User: The target is an ArsR-family transcriptional regulator from Caenispirillum bisanense.

Target sequence: MSMTGDPQTQVMADRLAALGHPTRITIVEHLAHCPEGLAVTALQEALGIPLSTLSHHLVKLVHCGIVSQHRNGRTLLCRVEAGVLADVSSRLSPAARPPDGEA

Starting nanobody, numbered sequentially: QVQLQESGGGLVQAGGSLRLSCAASRSISSMLYMNWYRQPPGMQRELVATITKKDNPYYADSVKGRFTISRDRARNTVYLQMNSLKPEDTGVYYCNALLRRRGSGTLVSYWGQGTQVTVSS

A model of the two together, with the target as the first chain:
Amino acid sequence: MSMTGDPQTQVMADRLAALGHPTRITIVEHLAHCPEGLAVTALQEALGIPLSTLSHHLVKLVHCGIVSQHRNGRTLLCRVEAGVLADVSSRLSPAARPPDGEA
Amino acid sequence: QVQLQESGGGLVQAGGSLRLSCAASRSISSMLYMNWYRQPPGMQRELVATITKKDNPYYADSVKGRFTISRDRARNTVYLQMNSLKPEDTGVYYCNALLRRRGSGTLVSYWGQGTQVTVSS
């Protein structure tokens, strides 16, 4: 078994690498609290960074599957993919108890 | 800590107008975003409008030119003025606010319970 032997471990590694930047952590924080989406321009205003800089970071988050973008007409919405943040948490931070209440 | 309460929904004929209100139980001056979402019957919830801390509005294209989001800071209320309503605008409308908690600096989001808007043809 290699160090990255299964594809799901590689996906997790790519996602963690993408989160290894303060701006990208901040982007994901905002989007996680707006799960049905947030306009890129509203996000850009709150972050106070140039749109080209935001786009650069969004491309990295989209590439690894943390964020998706959806065009609703002319409005570009960003959102965190469902379950992605929970997957990261559950793999790296074992729950205090097993599911279903059985030990 | 913050409770959001929507009001102003109802039944209206196509071409009519409604004004939704989202009243906050505490000051909303520190909010980062205040959003209106809607869930049409049998469909997923979708973003309708956002107003930012600087009072800049953003709209879904399907409502642009017909809907206006605004804020009354003195009343801690965000409004959604909906003009030229279409049957496609039918759904449950929810307000949502995101703000940074003082002290810890963590992000906190709050949701209203929703208000029904029904547009008849």
């Amino acid at each position: 078994m290699s160090m990255t032997g299964d594809p799901q471990t590689q996906v997790m590694a790519d996602r963690l690498a993408a989160l290894g930047h303060p701006t990208r952590i901040t982007i994901v924080e905002h989007l996680a609290h707006c799960p049905e989406g947030l306009a890129v321009t509203a996000l850009q205003e709150a972050l106070g960074i140039p749109l080209s800089t935001l786009s650069h970071h969004l491309v990295k988050l989209v590439h690894c599957g943390i964020v998706s973008q959806h065009r609703n007409g002319r409005t570009l919405l960003c959102r965190v993919e469902a379950g992605v943040l929970a997957d990261v948490s559950s793999r790296l931070s074992p729950a205090a108890r097993p599911p279903d209440g059985e030990a | 800590q913050v409770q959001l309460q929507e009001s102003g929904g109802g039944l209206v004929q196509a071409g009519g107008s409604l004004r939704l209100s989202c009243a906050a139980s505490r000051s909303i001056s520190s909010m980062l975003y205040m959003n209106w979402y809607r869930q049409p019957p049998g469909m997923q919830r979708e973003l309708v409008a956002t107003i930012t801390k600087k009072d800049n509005p953003y709209y879904a294209d399907s409502v642009k030119g017909r809907f206006t989001i605004s804020r009354d800071r003195a009343r801690n209320t965000v409004y959604l003025q909906m003009n030229s309503l279409k049957p496609e605008d039918t759904g449950v409308y929810y307000c949502n606010a995101l703000l940074r908690r003082r002290g810890s600096g963590t992000l906190v989001s709050y949701w209203g319970q929703g208000t029904q808007v029904t547009v008849s043809s």

Model: All structures and effects discussed here are computed predictions of the binding interface, not measurements.

User: Does changing the binder's Y to G at position 33 and L to A at position 107 leave affinity intact?

Model: No, predicted affinity drops sharply. Y33 in CDR1 hydrogen-bonds to the target's H30 and packs against it, L38, A42, L43 and A46. L107 in CDR3 covers the target's E29, H30 and H33. The variant cannot be placed reliably, plausibly because so much packing surface disappears.

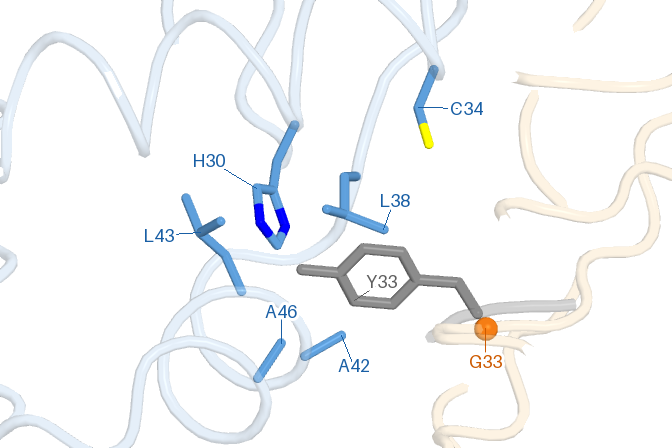
Y to G at position 33, overlaid on the earlier pose near target H30, L38 and A42, with the old side chain gray, the new orange and target residues blue. Throughout, dashed lines are the polar contacts of just the one model drawn; the text goes by what most predictions agree on, which may be fewer bonds.

User: What consequence do L to A at position 32 and N to T at position 56 have?

Model: Predicted binding becomes much weaker, with no dependable pose. L32 only grazes the target's H30, while N56 in CDR2 hydrogen-bonds to the target's E45. Threonine may be too short for that bond, though either substitution could be responsible.

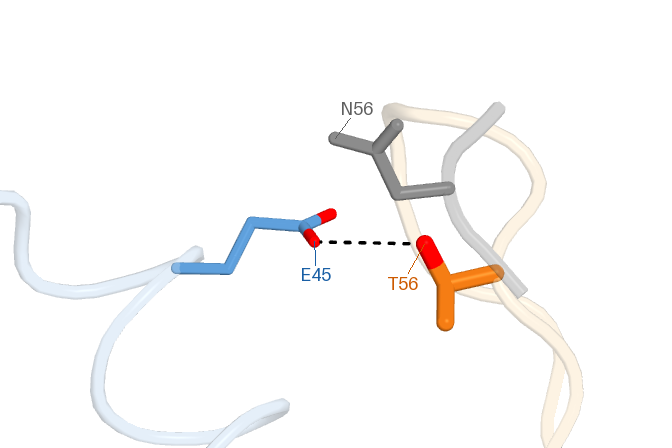
N to T at position 56, beside target E45.

User: Is the binder worse after T to F at position 50 and V to Q at position 108?

Model: Yes, it is predicted to bind worse, and its placement is uncertain. T50 brushes the target's L38 and A42, and V108 the target's H33. A ring at 50 might crowd the interface, but such faint contacts explain little.

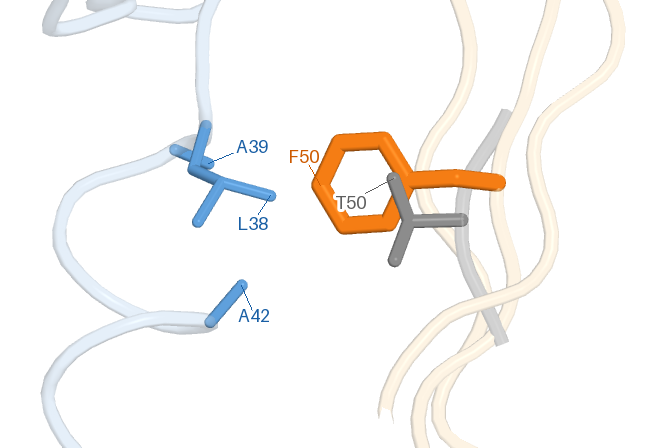
T to F at position 50, near target L38, A39 and A42.

User: Is binding enhanced by N to R at position 56 with Y to F at position 58?

Model: No, it is essentially unaltered in the prediction. R56 replaces a hydrogen bond to the target's E45 with a salt bridge. F58 loses tyrosine's hydrogen bond to E45 but keeps packing on the target's T41 and A42, and adds A39. Gains and losses may cancel, and the starting sequence remains the working design.

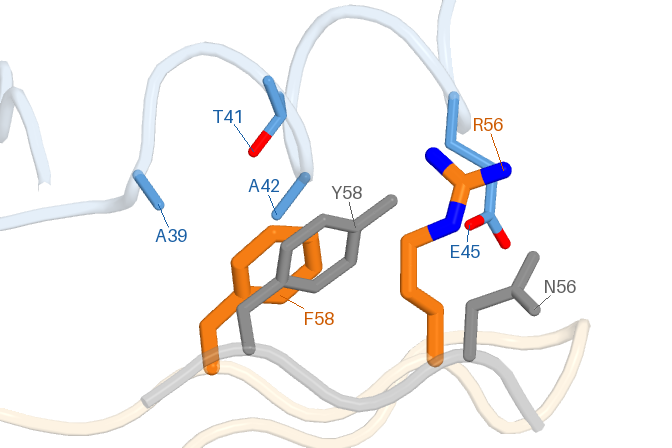
N to R at position 56 and Y to F at position 58, near target A39, T41, A42 and E45.

User: Give me a call on T to E at position 52 with S to E at position 109: keep, cut or indifferent?

Model: Cut; predicted binding worsens greatly, and no clear pose emerges. T52 packs on the target's A42 and hydrogen-bonds to E45, so glutamate there probably meets a repelling charge. The other substitution alters S109, which rests against the target's H33.

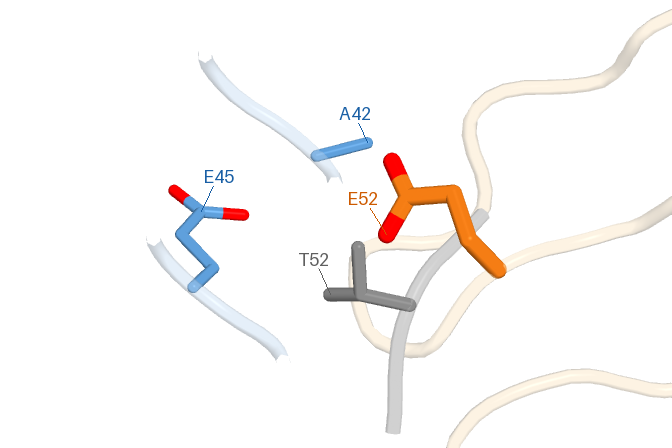
T to E at position 52, beside target A42 and E45.

User: Suppose someone swaps L to S at position 32 and Y to F at position 33. Is that an upgrade?

Model: No, a large predicted downgrade, without a trustworthy pose. Phenylalanine keeps the ring but lacks the hydroxyl that can bond to the target's H30. Serine at 32 might also unsettle CDR1.

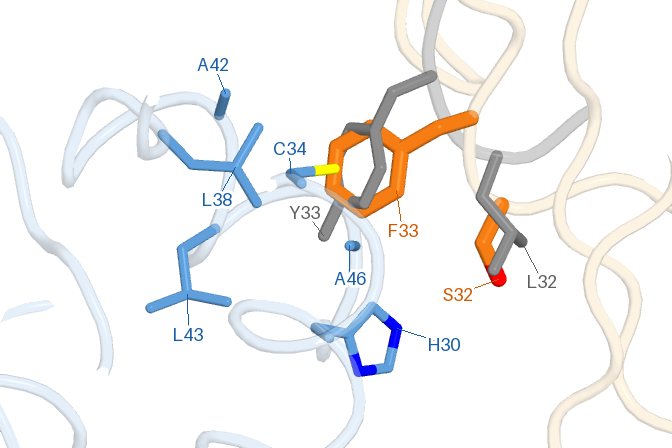
L to S at position 32 and Y to F at position 33, near target H30, L38 and A42.

User: Does affinity survive Y to F at position 33 with N to T at position 56?

Model: No, predicted affinity drops and the docking is unresolved. The hydrogen bonds to the target's H30 and E45 are both at risk, so the blame cannot be divided.

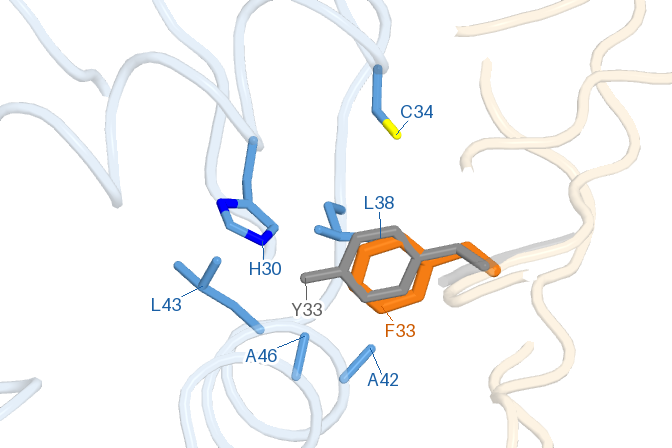
Y to F at position 33, near target H30, L38 and A42.

User: What do N to D at position 56 and L to D at position 107 do to binding?

Model: It is predicted to become much weaker, with no settled pose. N56 faces the target's E45 and L107 packs on its E29, so each aspartate would probably sit near another negative charge.

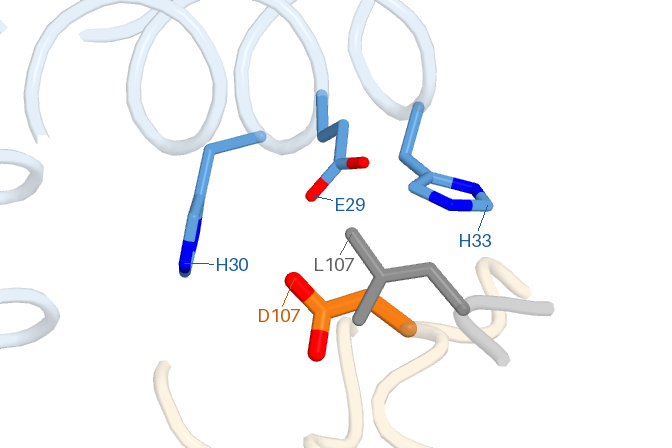
L to D at position 107, near target E29, H30 and H33.

User: Is the binder worse than the working design after N to D at position 35 and Y to A at position 58?

Model: Yes, far worse in the prediction, which finds no reliable placement. Alanine removes the ring lying on the target's T41 and A42. Aspartate at 35 may also bury a charge near the target's C34 and L38, which N35 lightly touches.

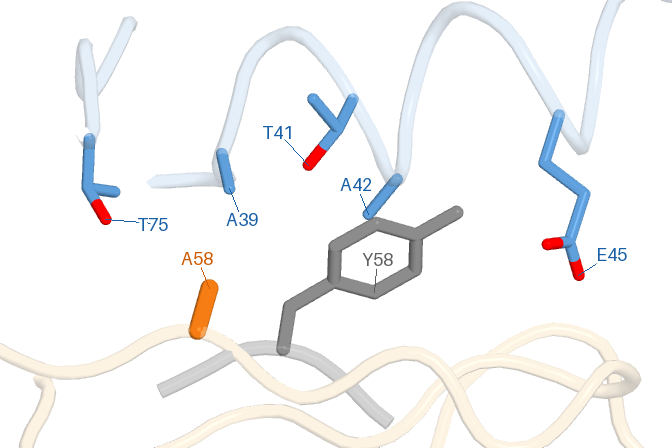
Y to A at position 58, near target T41, A42 and E45.

User: Do Y to F at position 33 and K to R at position 54 enhance binding?

Model: No, predicted binding is greatly diminished and the pose is uncertain. Arginine preserves the charge of K54, which lies against the target's E45. Suspicion falls on the missing Y33 hydroxyl, shared with earlier losses but not tested alone.

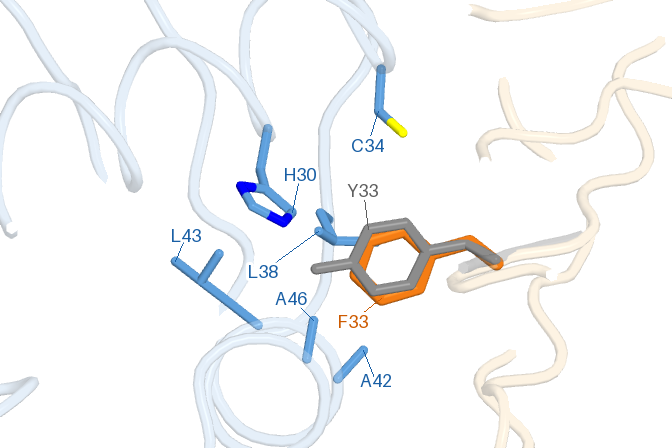
Y to F at position 33, near target H30, L38 and A42.

User: Keep, cut or indifferent on N to Y at position 35 with T to Y at position 52?

Model: Cut; predicted binding falls steeply, with no convincing arrangement. Large rings replace small residues near the target's L38 and A42, probably overfilling the space and disrupting the bond from T52 to the target's E45.

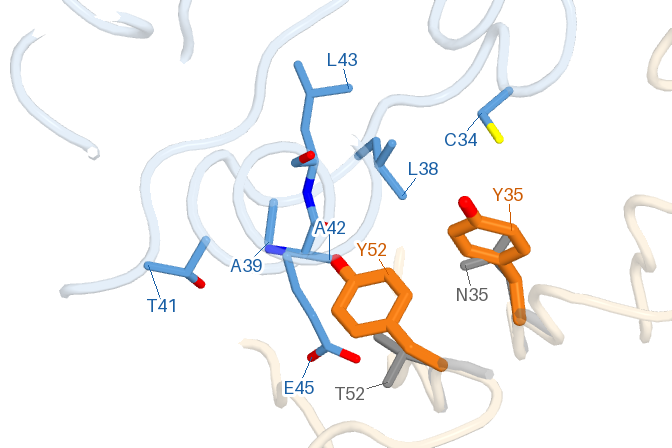
N to Y at position 35 and T to Y at position 52, overlaid on the earlier pose near target L38, A42 and E45.

User: Would T to Y at position 52 with Y to W at position 59 be an upgrade?

Model: No, a large predicted downgrade, again lacking a firm pose. Y59 bonds to the target's T75 through its backbone, which tryptophan could also do. Crowding at 52 seems the likelier cause.

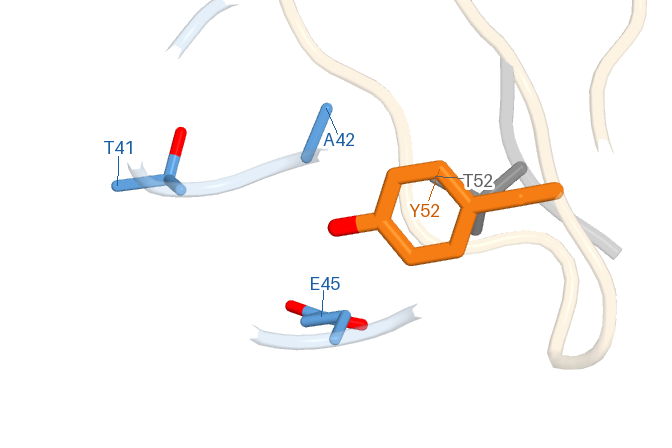
T to Y at position 52, near target T41, A42 and E45.

User: Is affinity intact after L to T at position 32 and Y to M at position 58?

Model: No, predicted affinity drops, and the new contacts are unclear. Flexible methionine may replace the flat ring poorly against the target's T41 and A42, although the loss of L32 could contribute.

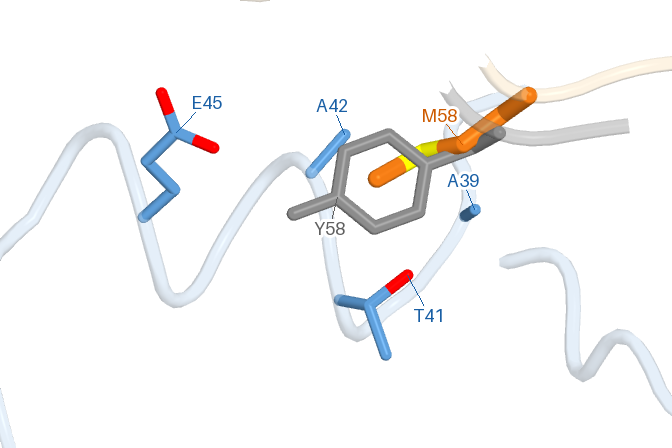
Y to M at position 58, near target T41, A42 and E45.

User: What follows from K to R at position 53 and L to V at position 98?

Model: Predicted binding becomes much stronger, and this is the new working design. K53 makes no consistent contact, whereas R53 just reaches the target's E45. V98 in CDR3 packs on the target's H33, as leucine does. Elsewhere, Y33 gains packing on the target's C34, and the L107 backbone bonds to the target's E29. The binder may seat more snugly, but neither substitution can be credited alone.

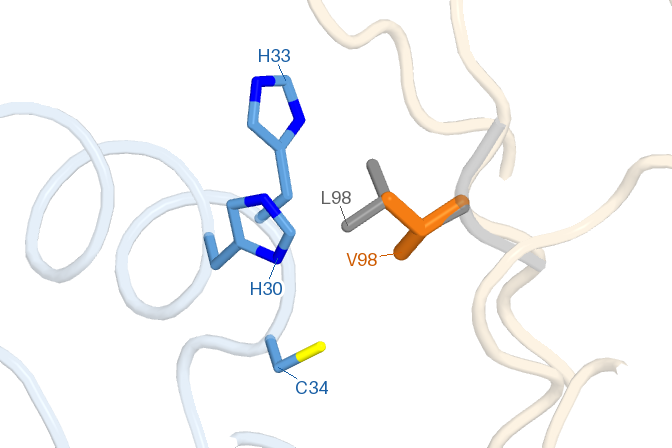
L to V at position 98, near target H30, H33 and C34.

User: Is the binder worse after Y to N at position 58 and T to I at position 106?

Model: Yes, it is predicted to bind worse. Y58 in the working design packs on the target's A39, T41 and A42. N58 keeps only the A39 packing and hydrogen-bonds to T41 and T75, while I106 loses threonine's faint touch on the target's E29. The new bonds apparently do not make up for the losses.

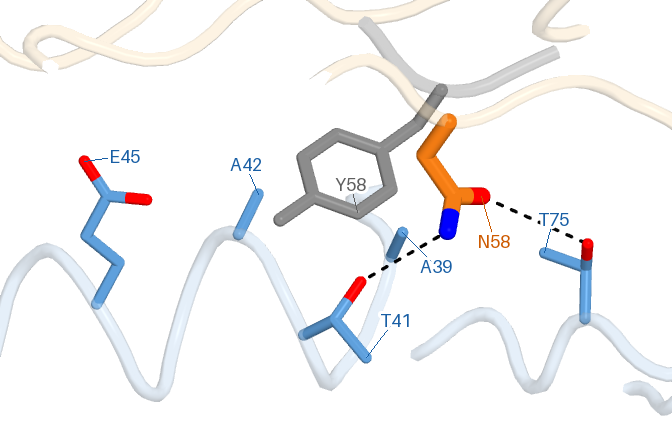
Y to N at position 58, near target A39, T41, A42 and T75.

User: Is binding enhanced by Y to N at position 33 with Y to W at position 59?

Model: No, it is predicted to be greatly diminished, with no credible pose. Asparagine can hydrogen-bond, but is probably too small to reach the target's H30 while covering C34, L38, A42 and A46. The effect of W59 is not separable.

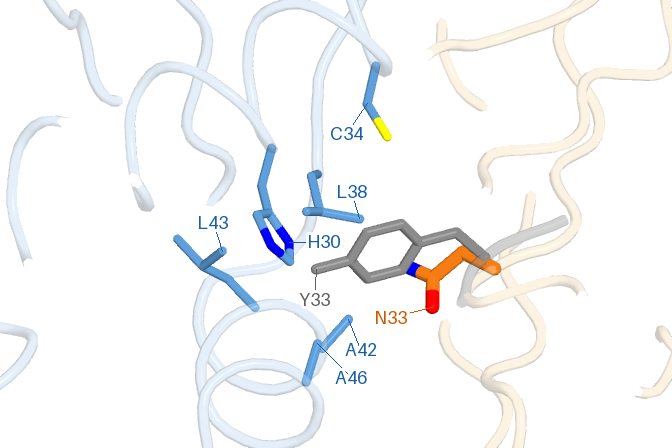
Y to N at position 33, overlaid on the earlier pose near target H30, C34 and L38.

User: What is your call on Y to F at position 58 with G to S at position 105?

Model: Keep; predicted binding improves, and both substitutions join the working design. The ring at 58 stays on the target's A39 but trades T41 and A42 for T75 and L77, a largely nonpolar surface that may suit phenylalanine. S105 grazes the target's E29, where glycine has no lasting contact. Since F58 alongside R56 changes little, its benefit may depend on context or owe something to S105.

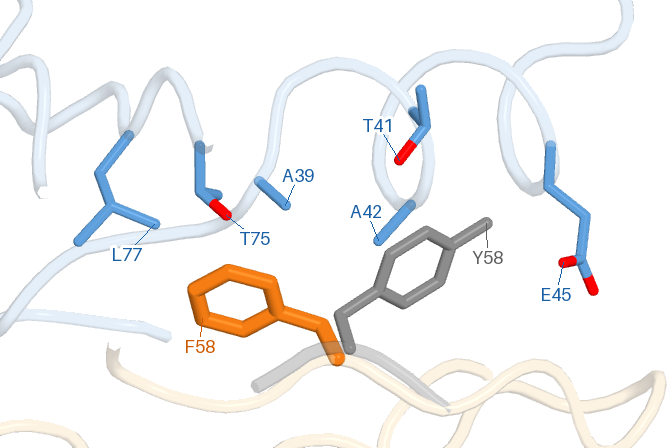
Y to F at position 58, near target A39, T75 and L77.

User: Suppose someone swaps Y to H at position 33 and T to S at position 52. Is that an upgrade?

Model: No, a large predicted downgrade. The binder's new histidine packs only on the target's L38, losing C34, A42, A46 and the hydrogen bond to H30. S52 keeps the bond to the target's E45 but loses A42, suggesting that threonine's methyl group is useful. Added packing of N56 on E45 does not compensate.

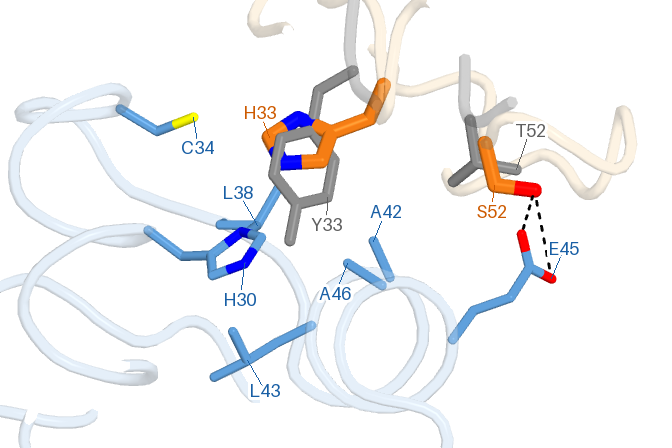
Y to H at position 33 and T to S at position 52, near target H30, L38, A42 and E45.

User: Do Y to M at position 33 and F to L at position 58 leave affinity intact?

Model: No, predicted affinity drops sharply, and the binder has no well-defined placement. Both rings disappear, along with the hydroxyl near the target's H30, suggesting that hydrophobicity alone is not enough.

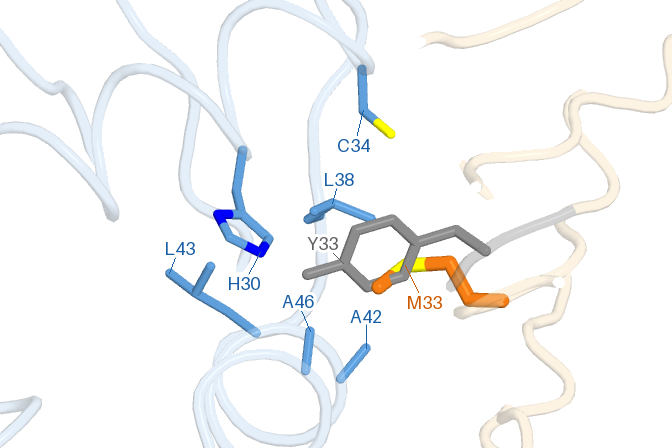
Y to M at position 33, near target H30, C34, L38 and A42.

User: Which design comes out best, and what does this target want?

Model: The best carries K to R at position 53, Y to F at position 58, L to V at position 98 and G to S at position 105. It is predicted to bind far better than the start, with moderate confidence in its interface.

Final sequence: QVQLQESGGGLVQAGGSLRLSCAASRSISSMLYMNWYRQPPGMQRELVATITRKDNPFYADSVKGRFTISRDRARNTVYLQMNSLKPEDTGVYYCNAVLRRRGSSTLVSYWGQGTQVTVSS

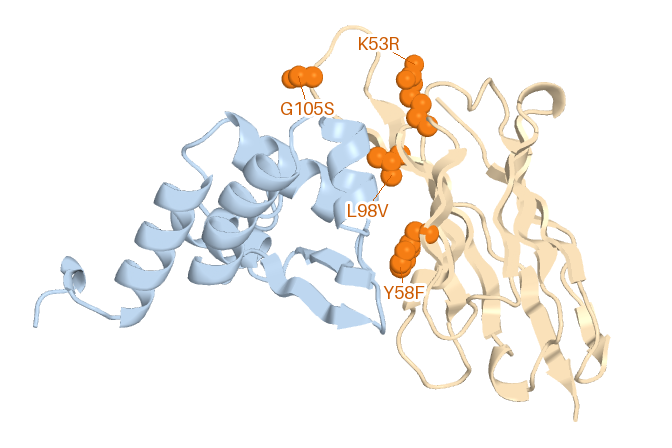
The final complex, with the target pale blue, the binder pale orange and the substituted side chains as orange spheres.

The predictions favor tyrosine at binder position 33, bonding to the target's H30 and covering C34, L38, A42 and A46. Around the target's E45, they favor compact threonine at 52 and hydrogen-bond donors or positive charges nearby, as in R53, K54 and N56. Position 58 does best with an aromatic ring, here phenylalanine against the target's A39, T75 and L77.

In CDR3, nonpolar V98 and L107 and small, polar S109 surround the target's H33. The framework contributes too, with Y37 and R45 against the target's E36, though these positions are not varied.

The predictions disfavor replacing Y33, removing the ring at 58, adding bulk at 35, 50 or 52, and placing acidic side chains near the target's E45 or E29. Because every step pairs substitutions, these preferences for individual positions remain inferences.